The target was a putative pre-16S rRNA nuclease from Pseudomonadota.

Target sequence: MPEPAGTLLGIDFGLRTVGLAVGHHLTGSARPLEPIRYRDTDSLMEQLDDVLSQWRPALLVIGLPLGGDGDESDMSRRVRDFASRLAKRHDAIDIRFHDERLTSHAAAEHHASRRQQGRAKRRDAERLDSVAASLILESWMGEHP

Starting minibinder sequence: MKYATARILRYLDFVAEAKAAAEGLGDSPRIRELWSKLDAIERRLRAALGDPDATPPQIDHYYEVAQELRARLGE

The predicted pose of the binder on its target:
Amino acid sequence: MPEPAGTLLGIDFGLRTVGLAVGHHLTGSARPLEPIRYRDTDSLMEQLDDVLSQWRPALLVIGLPLGGDGDESDMSRRVRDFASRLAKRHDAIDIRFHDERLTSHAAAEHHASRRQQGRAKRRDAERLDSVAASLILESWMGEHP
Amino acid sequence: MKYATARILRYLDFVAEAKAAAEGLGDSPRIRELWSKLDAIERRLRAALGDPDATPPQIDHYYEVAQELRARLGE
Repeated sequence: MPEPAGTLLGIDFGLRTVGLAVGHHLTGSARPLEPIRYRDTDSLMEQLDDVLSQWRPALLVIGLPLGGDGDESDMSRRVRDFASRLAKRHDAIDIRFHDERLTSHAAAEHHASRRQQGRAKRRDAERLDSVAASLILESWMGEHP
Repeated sequence: MKYATARILRYLDFVAEAKAAAEGLGDSPRIRELWSKLDAIERRLRAALGDPDATPPQIDHYYEVAQELRARLGE
């Protein structure tokens, strides 16, 4: 029998905010966590240490914002640098990338629709990155059953 | 044993009840799959009993998975 998978962690890396989500293969479902706000790389890595120690994920899925033609973008290169730093810091954790081009648009459109209704709060806007992380993670699980 | 152990034992009781409910619904491929997934999350919870580094968020997440699987039995 295949061993059951542990908790999965989805990550939507941004320049000032990192979106986070948790999920599990058995359900194929993910949910957003409180995002990380940071001012520098050391502060980000310290906050991620805490998240990883609390959730002990079996796998990390990081969104990769490729350009529309599938080529590297400035942001995708930053994501790869981020992942490299994280891997050096946590060498036992398995890290995978997932193309987030369409997922990012869907998350933004979903959140913008709520704002149009006049009900979105400032914190809801900040959680958009974590909603994006949950969509990234669910999309990844759907392609890797 | 810490109070986390009591929490895990309560979650294991939930899973046992969910597996029994699945067994009562017959032998369809959908029910067999849900039972198998409940059995898998049960193994994660039992492993947590033996893991001194298991954390409340980790354990509670396994319970969330079990709750979702249980709810799917009623679909």

Every structure and outcome here was predicted by computation, and none was measured in an assay.

In the first round, the binder substitutions K37F, A54V, V65A and R72E sharply weakened predicted binding. The binder's K37 and R72 had hydrogen-bonded to the target backbone at L26 and T27, and its V65 had rested against target H24, L26 and T27. No reliable pose emerged, but the new side chains could not donate those bonds, and alanine offered less packing surface.

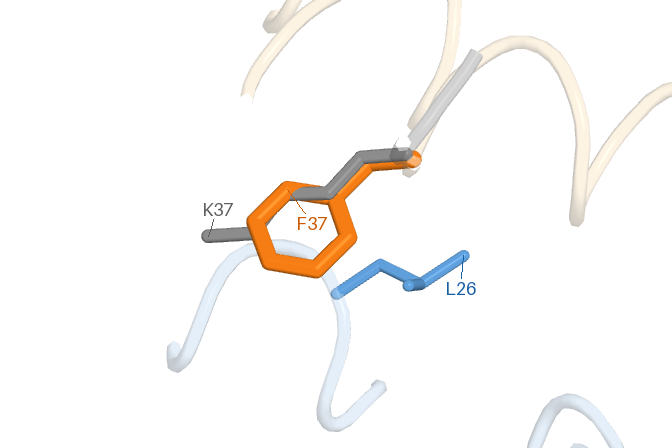
K37F is shown beside target L26, with the variant laid onto the earlier pose, the old side chain gray, the new one orange and the target blue. In every panel, a dashed line is a polar contact in that particular model; the text counts only contacts that most of the models share.

With A54S and E64D applied to the starting design, binding was expected to weaken greatly. Binder position 54 still only grazed target R56, and the shorter aspartate kept the salt bridge to target R31. Binder Q58 lost its hydrogen bond to R56, though that hardly explained so large a drop.

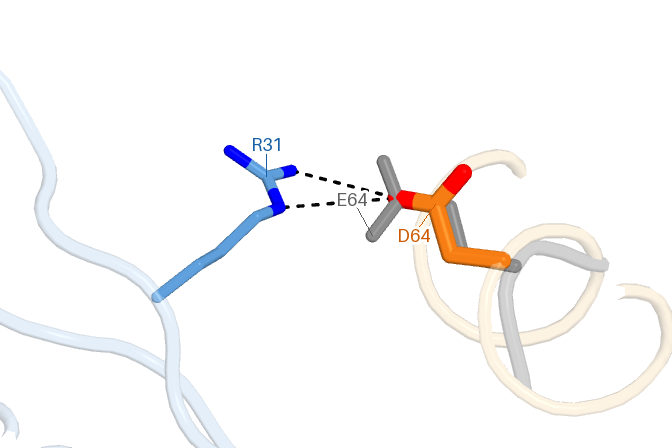
E64D is shown with target R31.

Carrying R44V, P57S, Q58N and E68H, the binder formed a far weaker modelled interaction than the current lead, still the starting design. Its S57 and N58 found new hydrogen bonds, but target R56 lost its links to binder positions 51 and 58. Contacts with target P4, L26 and S29 also went, and the losses apparently outweighed the gains.

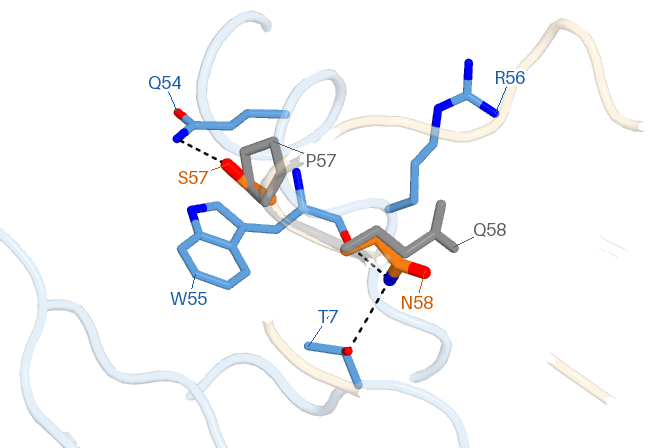
Q58N and P57S are shown with target T7, Q54, W55 and R56.

T55E, E68Q and R72F greatly weakened computed binding. The original side chains had hydrogen-bonded to the target's Q54 backbone, S29 and T27 backbone, respectively. Phenylalanine could not replace arginine as a donor, but the variant could not be placed reliably, so the cause stayed open.

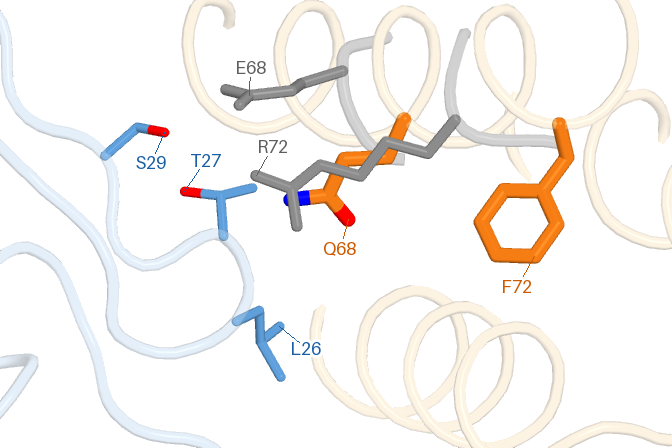
R72F and E68Q are laid onto the earlier pose beside target L26, T27 and S29.

With A40E, R44Y and P57T, binding was expected to stay about the same. On the binder's second helix, Y44 lay against target A5, H24 and H25, where arginine had touched P4. Binder E40 hydrogen-bonded to H25 but sat near the target's negatively charged E3, so repulsion may have offset the gains. The starting design remained the current lead.

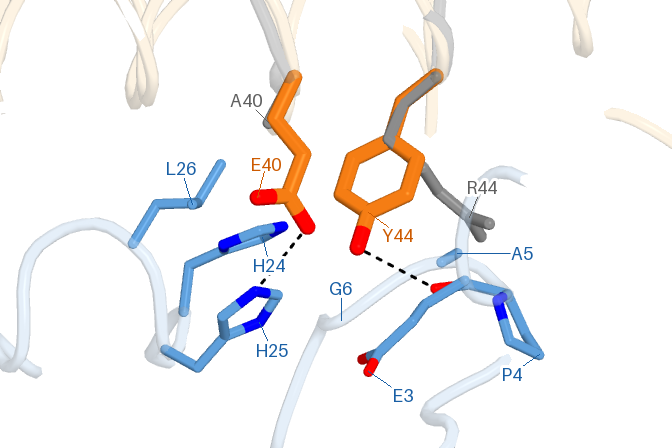
R44Y and A40E are shown near target E3, P4, A5, H24 and H25, with the old binder laid onto the new pose.

Carrying Y62H, L69H and R72L, the binder was predicted to hold far more weakly than the current lead. These third-helix positions had covered target H24 and T27. No dependable pose was found, though burying a polar histidine and losing the arginine's hydrogen bond were plausible costs.

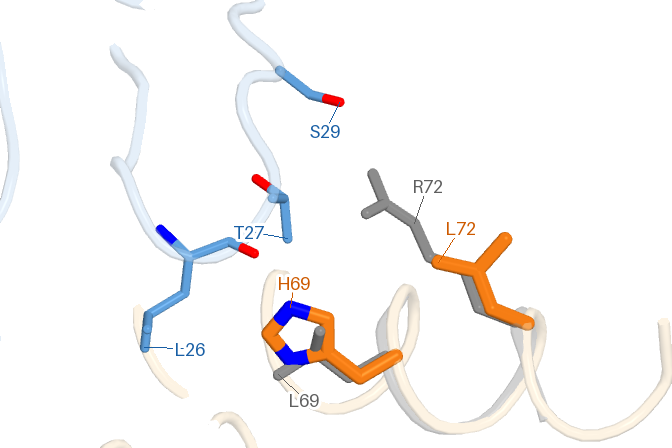
R72L and L69H are laid onto the earlier pose beside target L26, T27 and S29.

In round seven, D53W, T55R and H61T severely weakened predicted binding. Binder H61 had nestled among target T7, V22, G23, H24 and W55, while the binder's loop residues D53 and T55 had hydrogen-bonded to target R56 and Q54. Threonine may have been too small to replace the ring, but the pose was uncertain and the loop had changed too.

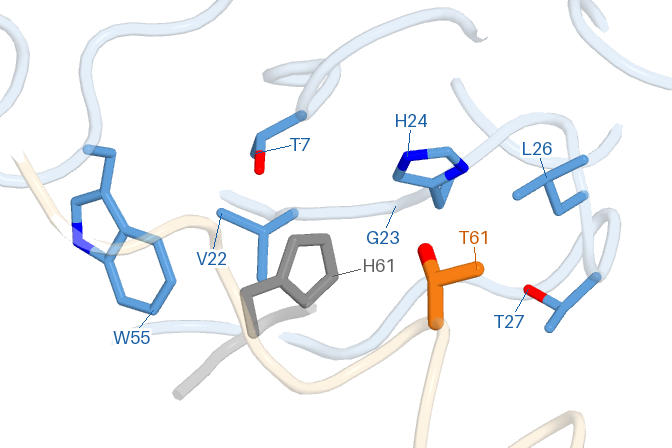
H61T is laid onto the earlier pose among target T7, V22, G23, H24 and W55.

When T55S, Q58R and E64D were applied, the hold on the target was expected to loosen greatly. Binder Q58 had hydrogen-bonded to target R56, so an arginine there could have brought two positive charges together. Without a trustworthy pose, that remained a guess.

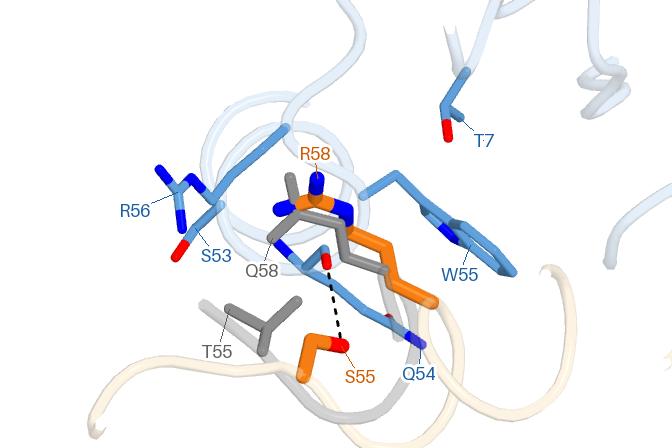
Q58R and T55S are shown with target T7 and S53 through R56.

Carrying D53E and T55Y, the binder formed a much weaker computed interaction than the current lead. Both substitutions lay in the binder loop that had met target Q54 and R56. The new arrangement was unresolved, but a bulky tyrosine probably could not reproduce threonine's close hydrogen bond to the Q54 backbone.

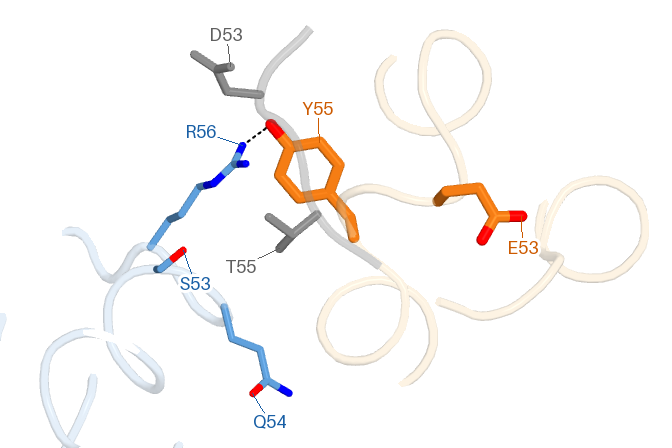
T55Y and D53E are shown with target S53, Q54 and R56.

In round ten, P57T, H61F and G74S strengthened predicted binding. Binder F61 gave up histidine's hydrogen bond to target T7 but kept the same neighbours, including V22 and W55, suggesting that a nonpolar ring suited this patch. Binder T57 still lay against target Q54 and W55, and S74 made no lasting contact. No substitution was tested alone, and all three passed into the current lead.

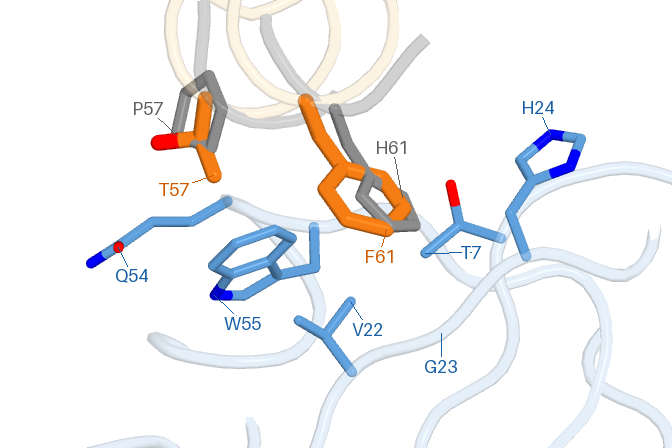
H61F and P57T are shown with target T7, V22, G23, H24, Q54 and W55.

With I41V, D53N and L69G added to that lead, binding was expected to fall steeply. Binder I41 and L69 had pressed against target L26 and T27. Smaller side chains may have thinned that packing, and glycine may have loosened the helix, although no credible pose was available to show it.

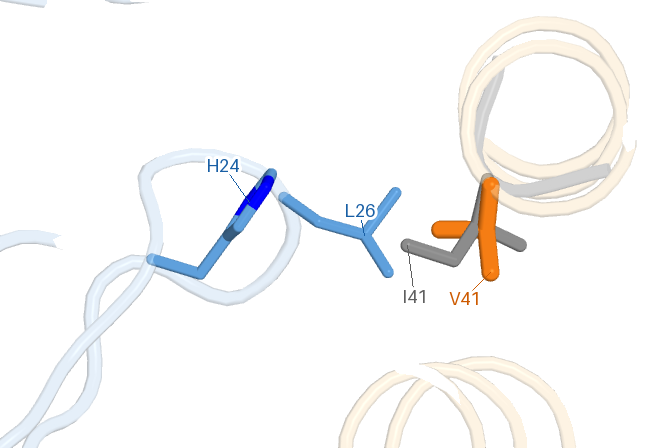
I41V is shown with target H24 and L26.

Carrying R44F, F61I and E64D, the binder formed a far weaker modelled interaction than the current lead. The replaced residues had touched target A5, the patch around V22 and W55, and R31, respectively. Branched isoleucine may have been a poor substitute for a flat ring, but the complex was too uncertain to tell.

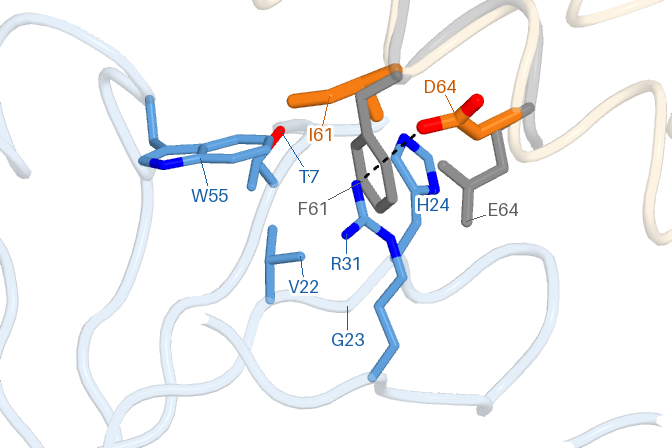
F61I and E64D are shown with target T7, V22, G23, H24, R31 and W55.

A54T, F61W and Y62F left predicted binding essentially unchanged. Binder W61 covered the same patch as phenylalanine and restored a hydrogen bond to target T7. Meanwhile, target R56 lost its salt bridge to binder D51 and its hydrogen bond to binder Q58. These changes may have cancelled out, and the substitutions were not kept.

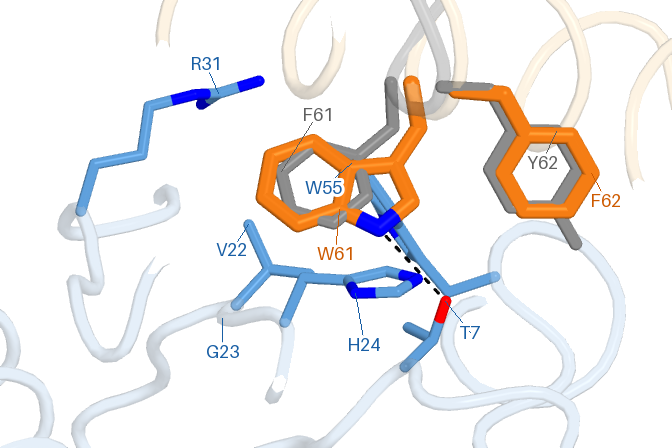
F61W and Y62F are shown with target T7, V22, G23, H24, R31 and W55.

When D27T, R32Q, I41L and R44Y were applied, binding was expected to strengthen. Where binder R44 had touched only target A5, tyrosine spread over G6, H24 and L26 and hydrogen-bonded to the P4 backbone. Binder L41 kept the contact with target L26, and binder positions 27 and 32 stayed off the interface. Tyrosine's broad face plausibly helped, though it had brought no net gain with different partners in round five. This variant became the current lead.

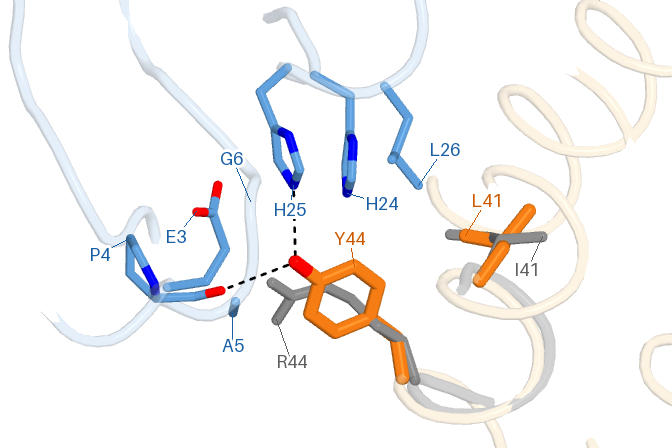
R44Y and I41L are shown with target E3 through G6 and H24 through L26.

Carrying D51Y, F61Y, Y62F and E64D, the binder was predicted to interact far more weakly than the current lead. Its Y61 gained a hydrogen bond to the target's H24 backbone, but its Y51 touched target P2 in place of the salt bridge to R56. Binder Q58 also lost its bond to R56, and binder Y44 its bond to target P4. Those losses may have outweighed anything the added hydroxyl offered.

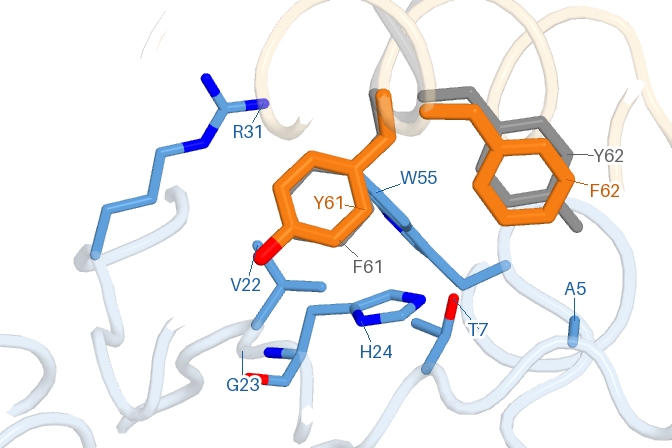
F61Y and Y62F are shown with target A5, T7, V22, H24, R31 and W55.

M1S and Y62L strengthened computed binding. Binder position 1 had no stable target contact before or after. Its L62 only brushed target A5 and H24, where tyrosine had leaned on H24, and its Y44 lost the hydrogen bond to target P4. The contacts did not explain the gain, but both substitutions joined the current lead.

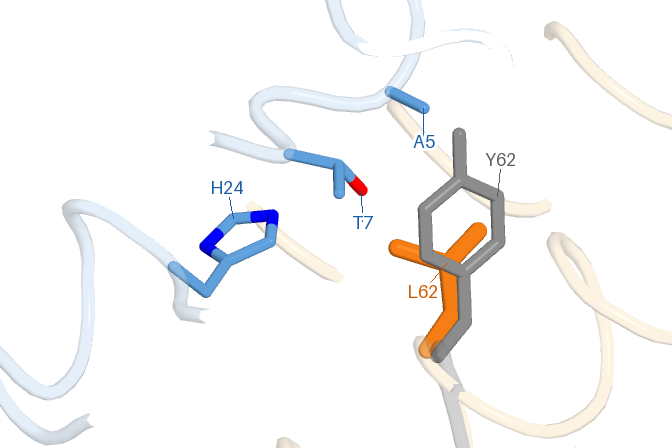
Y62L is shown with target A5, T7 and H24.

With Y44G, D51S and E64D, binding was expected to weaken greatly. Glycine erased the tyrosine's packing against target P4, A5, G6, H24 and L26, along with its hydrogen bond to H25. Serine gave up the salt bridge to target R56, and a new one from binder D53 apparently could not make up for the combined losses. The current lead stood.

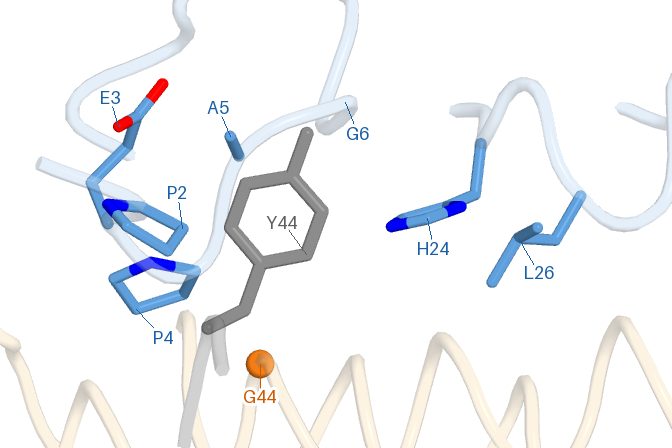
Y44G is shown with target P2 through G6, H24 and L26.

The best design overall came from round sixteen and was predicted to bind far better than the start. It carried M1S, D27T, R32Q, I41L, R44Y, P57T, H61F, Y62L and G74S.

Final sequence: SKYATARILRYLDFVAEAKAAAEGLGTSPRIQELWSKLDALERYLRAALGDPDATPTQIDFLYEVAQELRARLSE

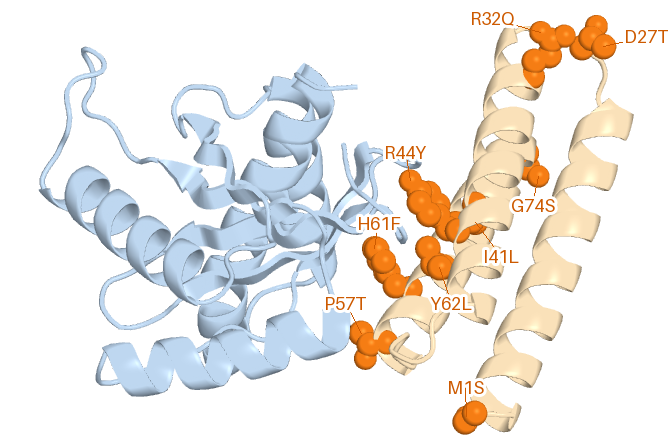
The final complex is shown with the target pale blue, the binder pale orange and side chains that differ from the start as orange spheres.

So what did this target want? Substitutions always came in groups, so each preference was an inference. The predictions favored an aromatic ring at binder position 61, against target T7, V22, G23, H24 and W55. Phenylalanine was kept and tryptophan tolerated, whereas threonine, isoleucine and even tyrosine appeared only in much poorer designs. They also favored tyrosine at binder 44, spanning the target's P4 to G6 and H24 to L26, with leucine at binder 41 and 62.

Around that core, the predictions favored keeping the binder's polar contacts: D51, the D53 backbone and Q58 with target R56, T55 with target Q54, E68 with target S29, and K37 and R72 with the target backbone at L26 and T27. Opposite target R31 they favored glutamate at binder 64, since every variant with aspartate there fared far worse. The binder changes to avoid were bulky or charged residues at 55, loss of the acid at 51 or the arginine at 72, and shrinking the packing side chains at 44, 65 and 69.